# Design review: a nanobody against gamma-glutamylcyclotransferase

The site considered here, on a gamma-glutamylcyclotransferase from Streptomycetaceae, poses a mixed chemical problem. A helical stretch and several loops present leucine, proline and glycine alongside arginine, histidine and acidic side chains. A binder has to cover the nonpolar surface while leaving the polar groups either in water or with a suitable partner. All structures and outcomes described here are model predictions, and none has been checked by experiment.

The target sequence, which may be one domain of the protein, is: MPKPTPPEPEPPLPFFVYGTLRPGERNHDAHFRGRLAAAEPALLGGAVLYEGPGYPCLVETGDDRRVHGELLTPLPAHYAAVLRDLDVLEHCVPGDPGNLYDRVPRETLRPDGSRVRAWVYVIAERLAGPLRSGGTLVAEGDWRGRGRTSDTP

The starting nanobody is: EVQLVESGGGVVQPGRSLRLSCAASGFFLFNYRAHWVRQAPGKGLEWIGNINVNLKTNYNPSLKSLVTISRDDSTNTLYLQMNSLRAEDTAIYYCARSDARSTRPPSDIGAMDSWGKGTLVTVSS

The predicted pose of the binder on its target:
Amino acid sequence: MPKPTPPEPEPPLPFFVYGTLRPGERNHDAHFRGRLAAAEPALLGGAVLYEGPGYPCLVETGDDRRVHGELLTPLPAHYAAVLRDLDVLEHCVPGDPGNLYDRVPRETLRPDGSRVRAWVYVIAERLAGPLRSGGTLVAEGDWRGRGRTSDTP
Amino acid sequence: EVQLVESGGGVVQPGRSLRLSCAASGFFLFNYRAHWVRQAPGKGLEWIGNINVNLKTNYNPSLKSLVTISRDDSTNTLYLQMNSLRAEDTAIYYCARSDARSTRPPSDIGAMDSWGKGTLVTVSS
Repeated sequence: MPKPTPPEPEPPLPFFVYGTLRPGERNHDAHFRGRLAAAEPALLGGAVLYEGPGYPCLVETGDDRRVHGELLTPLPAHYAAVLRDLDVLEHCVPGDPGNLYDRVPRETLRPDGSRVRAWVYVIAERLAGPLRSGGTLVAEGDWRGRGRTSDTP
Repeated sequence: EVQLVESGGGVVQPGRSLRLSCAASGFFLFNYRAHWVRQAPGKGLEWIGNINVNLKTNYNPSLKSLVTISRDDSTNTLYLQMNSLRAEDTAIYYCARSDARSTRPPSDIGAMDSWGKGTLVTVSS
């Protein structure tokens, strides 16, 4: 009996960004300048955004509401560095109960209807309930910086 | 309306422990750094410590072995546990918040943008 062929490694996923990492927003250049092969518009279904202090919080809903954002595809040489940097920014350590966000793979939609699997940072489960009961929705699931910038020098 | 309301103060005997609470409303504590600060009679403000959005804590080195800060996100409440209280711990205890993205030192009182009215702790034999 021939040995089974090992599964092919999963290709790196682009990042779906919906807040401060979006092109033109305050964290984009620090993490993506010179590191991207592509940036393109996309939607994430079954989710909403709540207002935070200068950033949105993404909460999954399971209904037909959607979030506007961009798919950012890193150059292969930069993929690992981008992944590490974004996990640090989003306070995401796999399995850590103190995580602010968890990084999950989700299906996104391009304007032409094509589907793209991407990494998404979703608010940690312990925080979703408080947001649903007391958070302020971002209109149309389309967050813009609204004049907020970093308050640090 | 942003509010921070401290409770749990009162008169306590030396050597005892005390837990203070700070109820937040009008915002979620998990979006901010949250701090405890105290002011003894006739003295300036003394930073006790904080808790970050990711639950990591920083403490004034002189108090580190005596205090513990925690946060309950389901009730939007900040706590200060104090142990082995002494007369020098008599003070008004405040909770405060600061911007979670600030690069200022964690003990920088000037970075705090909202304060509670405080709760008095009196350690008296």

Residues are numbered sequentially along each chain, not by an antibody scheme. Each step applies its substitutions to the current lead, the best design so far, and is judged against it.

## CDR1 and the edge of CDR2

Step 1 makes F28S in CDR1, and the variant is a poorer predicted binder. In the starting design, the binder's Phe28 lies against the target's helical residues Pro130, Leu131 and Gly134 and the loop residue Gly135. Glycines leave the backbone exposed, so a flat ring can approach closely. The variant cannot be placed reliably, but a small, polar serine probably leaves much of this surface uncovered. Phe28 stays.

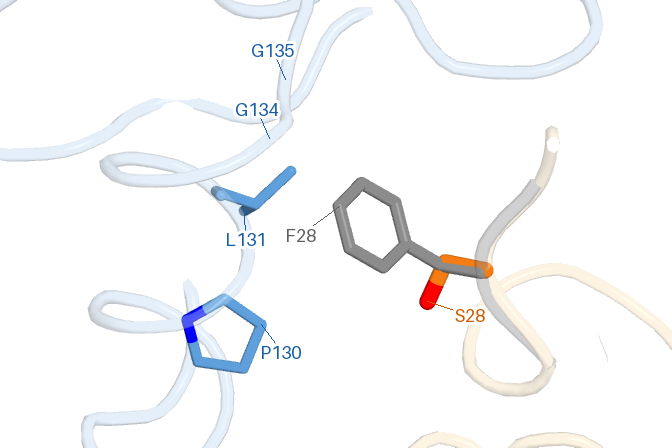
F28S overlaid on the earlier pose, with the old side chain in gray, the new one in orange, and target residues Pro130, Leu131, Gly134 and Gly135 in blue. Only one of the repeated predictions is pictured each time, with dashes for its possible hydrogen bonds; the text counts only contacts that most of the models share.

Step 2, K56Y in CDR2, also gives a poorer predicted binder. The binder's Lys56 only grazes Asp96 in a target loop, and the position of the tyrosine is uncertain. Losing a loose attraction between opposite charges could matter, although so marginal a contact explains little. The lysine is kept.

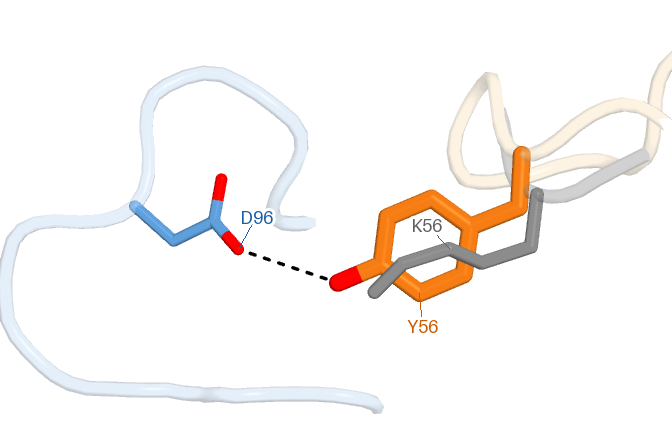
K56Y beside the target's Asp96.

In step 3, F30W enlarges a CDR1 ring and yields a poorer predicted binder. The binder's Phe30 rests on Leu127 and Leu131 of the target helix, a natural match of nonpolar surfaces. Tryptophan is also aromatic, but it is wider and carries a polar NH. With no dependable pose for the variant, a worse fit against the leucines is only an inference. Phe30 remains.

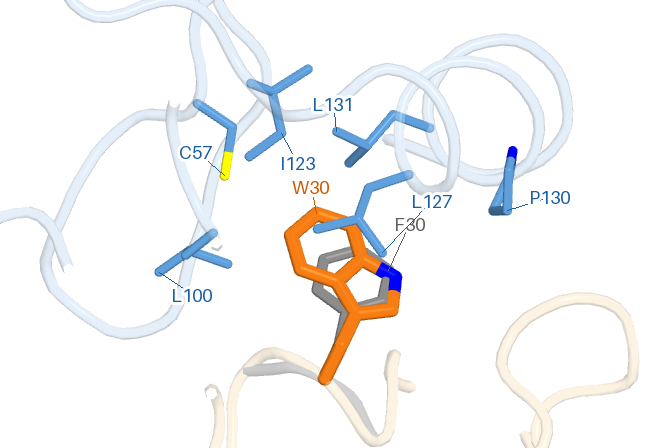
F30W overlaid on the earlier pose, among target residues including Leu127, Pro130 and Leu131.

Step 4 makes Y32F in CDR1, and predicted binding is about unchanged. The binder's Tyr32 sits against Pro53 in a target loop, a common pairing of aromatic ring and proline. Phenylalanine keeps the ring and drops the hydroxyl, so the result suggests that the hydroxyl adds little, though the new contacts are unresolved. The starting design is still the current lead.

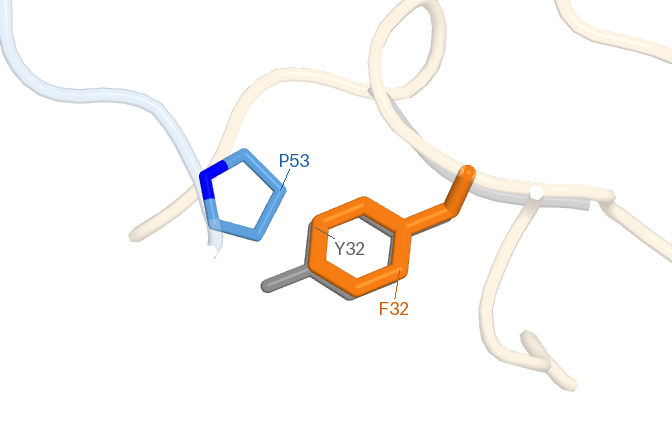
Y32F next to the target's Pro53.

## The target's His91 loop and the neighboring surfaces

Step 5 makes N54D in CDR2, and the variant is a better predicted binder. The binder's Asn54 only brushes the target's His91 and Gly98, whereas Asp54 settles against His91 and forms a hydrogen bond with it. The two side chains are almost the same size, but a carboxylate is a stronger acceptor for a histidine NH than an amide is. That probably accounts for the gain, and Asp54 becomes part of the current lead.

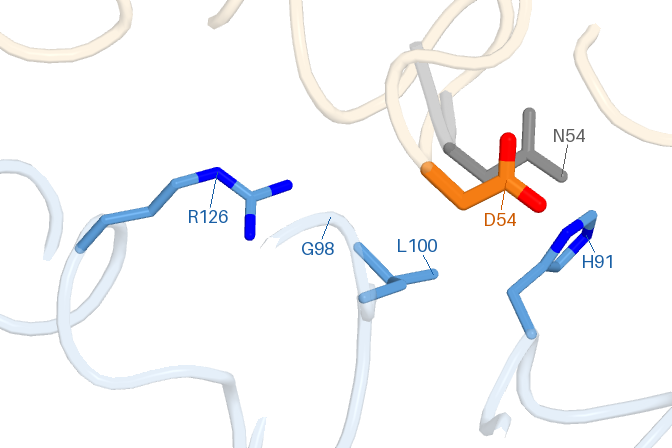
N54D with the target's His91, Gly98, Leu100 and Arg126.

Step 6, F28V in CDR1, produces a far poorer predicted binder. In the current lead, Phe28 still covers the target's Pro130, Leu131, Gly134 and Gly135, while the valine variant has no reliable placement. Valine is nonpolar but short and branched, so hydrophobic character alone appears insufficient without the reach and flat face of the ring. The substitution is dropped.

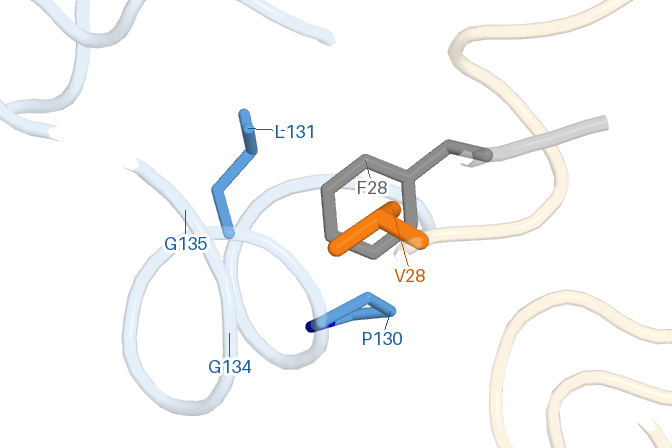
F28V with the target's Pro130, Leu131, Gly134 and Gly135.

Step 7 repeats F28S, now with Asp54 present, and the result is a far poorer predicted binder than the current lead. The same ring is removed from the end of the target helix, and again no trustworthy pose emerges. The hydrogen bond gained in CDR2 does not seem to make up for that packing, so Phe28 is retained.

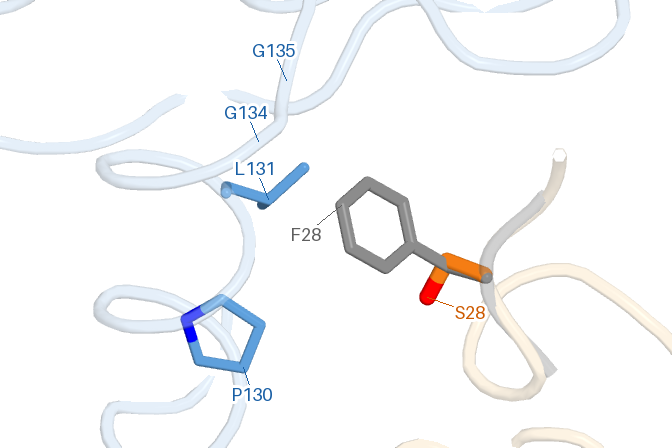
F28S superimposed on the earlier pose, near the target's Pro130, Leu131, Gly134 and Gly135.

Step 8 pairs N31D in CDR1 with V53I in CDR2 and gives a much poorer predicted binder. The binder's Asn31 touches the target's Pro53 and hydrogen-bonds to its Tyr55, while the binder's Val53 fits against the target's His91 and Leu100. The variant's contacts are uncertain. Aspartate may bring a charge too close to nonpolar surface, or isoleucine may crowd its neighbors, but the effects cannot be separated. Neither substitution is kept.

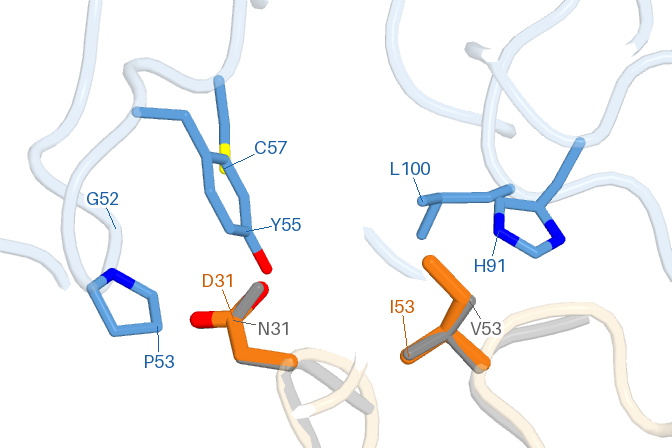
N31D and V53I overlaid on the earlier pose, with target residues including Pro53, Tyr55, His91 and Leu100.

With D54T in step 9, the design becomes a poorer predicted binder. The substitution removes the CDR2 carboxylate that hydrogen-bonds to the target's His91. Threonine can form hydrogen bonds too, but it is neutral and has a shorter reach, and its placement here is unclear. Aspartate now outperforms both asparagine and threonine, which suggests that its charge or geometry matters. Asp54 stays.

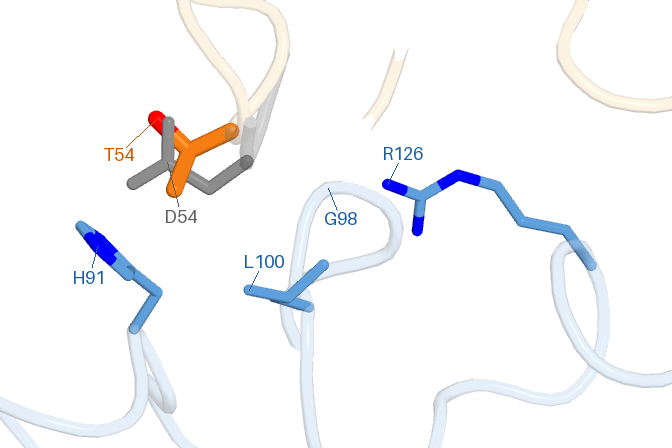
D54T near the target's His91, Gly98, Leu100 and Arg126.

Step 10 combines Y32W in CDR1 with R101K in CDR3, and the variant is a far poorer predicted binder. In the current lead, Tyr32 lies on the target's Pro53, and Arg101 sits near the target's similarly charged Arg26. Lysine keeps that positive charge while offering fewer hydrogen-bonding options, and tryptophan may be too bulky beside the proline. Without a settled pose or a test of either alone, the cause is open. Both are discarded.

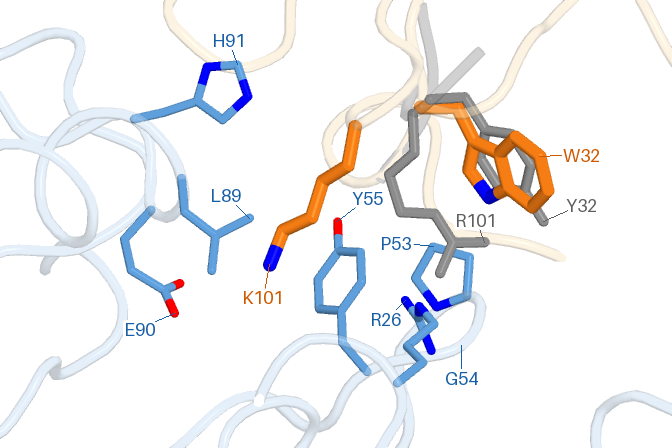
Y32W and R101K among target residues including Arg26, Pro53, Tyr55 and His91.

## CDR2, CDR3 and the rim of the interface

Step 11 makes N58E in CDR2 and S107T in CDR3, which together give a better predicted binder. Neither binder position holds a steady contact with the target before or after, so the contacts do not explain the gain. An effect on loop shape or long-range electrostatics is possible, but neither substitution can be credited alone. Both pass into the current lead.

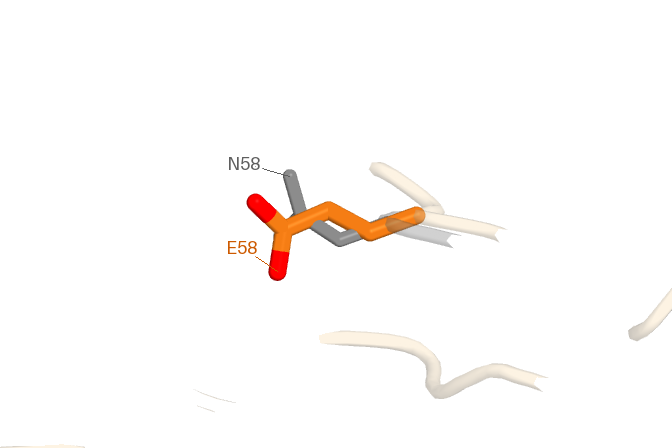
N58E, with no target residue near enough to be drawn.

Step 12 makes L55Q in CDR2 and R101I in CDR3, and a much poorer predicted binder results. In the current lead, Leu55 lies against the target's Gly98 and Arg126. The binder's Arg101, though still near the target's Arg26, here hydrogen-bonds to the target backbone at Pro53 and leans on Tyr55. Isoleucine removes the like charge but cannot make that side-chain hydrogen bond, and glutamine turns a nonpolar side chain polar. Either change could be costly, and the variant's pose is too uncertain to decide. Leu55 and Arg101 remain.

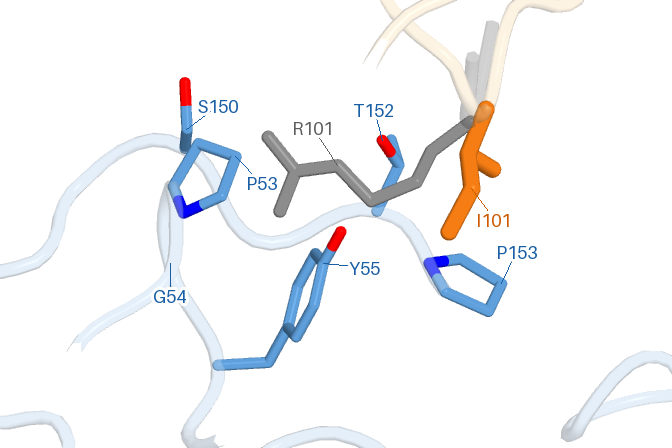
R101I overlaid on the earlier pose, with target residues including Pro53, Gly54 and Tyr55.

Step 13, N52S in CDR2, leaves the design a poorer predicted binder. The binder's Asn52 makes only glancing contact with the target's His91, and the shorter serine has no persistent contact at all. This small difference is a weak explanation, and asparagine may also help to shape the loop that presents Val53 and Asp54. Asn52 is kept.

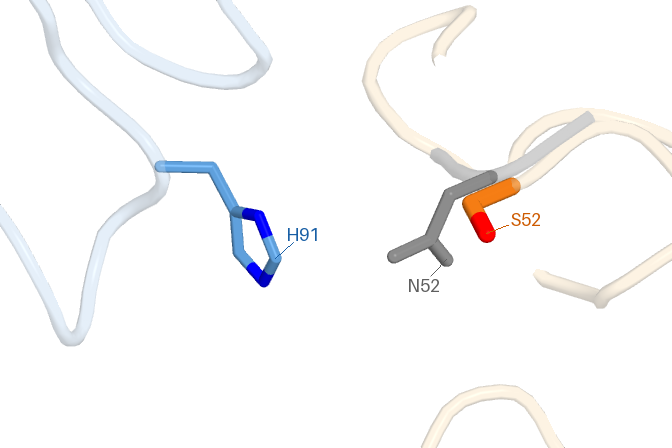
N52S beside the target's His91.

## The target's Pro53 loop and the adjacent helix

Step 14 makes N31F in CDR1, and the variant is a better predicted binder. The binder's Asn31 touches the target's Pro53 and hydrogen-bonds to Tyr55. Phe31 gives up that bond but packs against the target's Gly52, Pro53 and Tyr55 in the loop, Cys57 in a strand and Leu131 in the helix. The binder's neighboring Phe30 also gains contact with the target's Pro130. Burying this broader, largely nonpolar surface probably outweighs the lost hydrogen bond, and Phe31 joins the current lead.

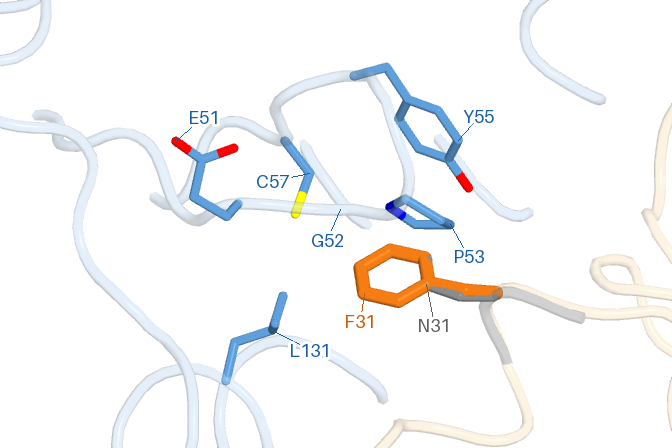
N31F with the target's Glu51, Gly52, Pro53, Tyr55, Cys57 and Leu131.

Step 15 combines F30V in CDR1 with D54Y in CDR2 and yields a far poorer predicted binder. In the current lead, Phe30 covers the target's Leu127, Pro130 and Leu131, and Asp54 bonds to the target's His91. Valine likely falls short of the helix, while tyrosine puts a large neutral ring in place of a compact carboxylate. The variant has no dependable pose, and the loss cannot be divided between the substitutions. Neither is carried forward.

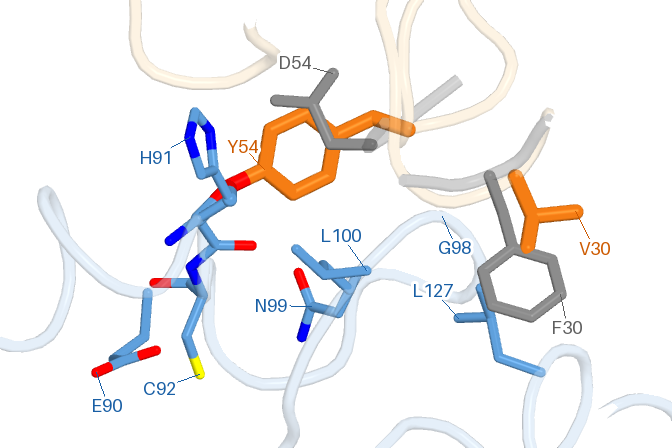
F30V and D54Y among target residues including His91, Gly98, Leu100 and Leu127.

In step 16, Y32R in CDR1 gives a poorer predicted binder. The binder's Arg32 forms a salt bridge with the target's Asp151, but the ring contact with the target's Pro53 disappears, and the binder's Val53 no longer meets the target's Leu100. A salt bridge must compete with water and plausibly repays less than the lost packing. This fits the tolerance for phenylalanine at the same position. Tyr32 stays.

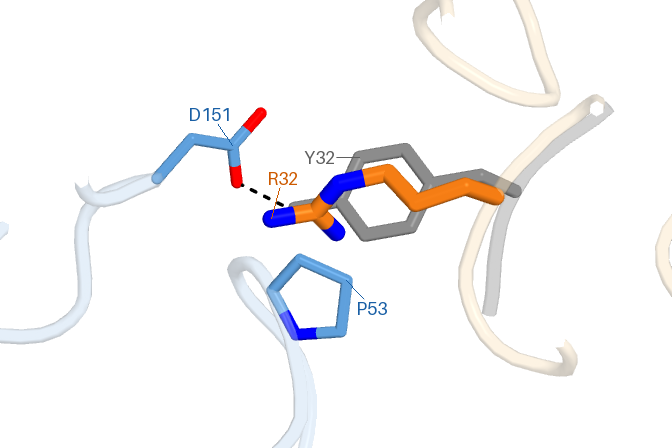
Y32R with the target's Pro53 and Asp151.

## The interface as a whole

The best design overall is the lead from step 14, which carries N31F, N54D, N58E and S107T. It is a far better predicted binder than the starting nanobody, and confidence in its modelled interface is moderate.

Its sequence is: EVQLVESGGGVVQPGRSLRLSCAASGFFLFFYRAHWVRQAPGKGLEWIGNINVDLKTEYNPSLKSLVTISRDDSTNTLYLQMNSLRAEDTAIYYCARSDARSTRPPTDIGAMDSWGKGTLVTVSS

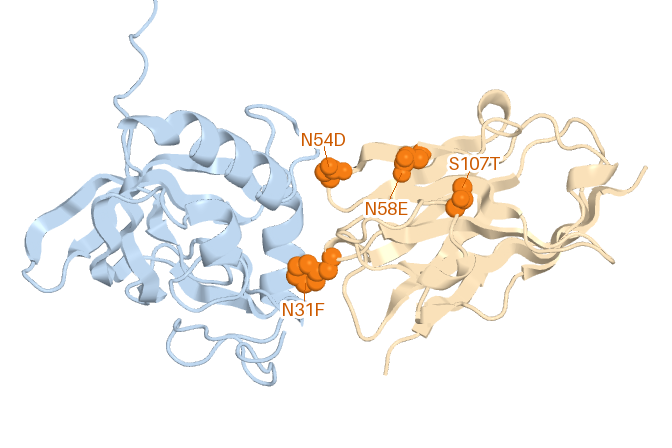
The whole final complex, with the target in pale blue, the binder in pale orange and the side chains that differ from the start as orange spheres.

The predictions favor an aromatic CDR1. Phenylalanines at binder positions 28 and 30 cover the target helix, and another at 31 spans from that helix to the target's Pro53 loop. Position 32 does about equally well with tyrosine or phenylalanine. Size appears to matter along with hydrophobicity, since serine or valine at 28 and tryptophan at 30 all weaken predicted binding. So does trading the ring at 32 for arginine, despite the new salt bridge.

In CDR2, the predictions favor aspartate at 54, facing the target's His91, over neutral asparagine or threonine. Nonpolar Val53 and Leu55 flank it, and the backbone of Val53 hydrogen-bonds to the target's Arg126 in the final model, though both positions are varied only in paired substitutions. Asn52 is preferred to serine and Lys56 to tyrosine, despite their faint contacts. Glu58 and CDR3's Thr107 are favored as a pair, for reasons the contacts leave unexplained.

The remaining charged positions are less certain. The framework's Asp73 forms a salt bridge with the target's Arg126 and touches Leu127, while the binder's Arg71 and Arg101 lie near the target's Arg126 and Arg26, respectively. No step alters the framework, and Arg101 changes only within pairs that fare much worse, so any benefit from relieving these like charges is unproven. On present evidence, the predictions favor keeping phenylalanine-sized rings on the nonpolar surface and a compact carboxylate at the histidine, and avoiding substitutions that give up either.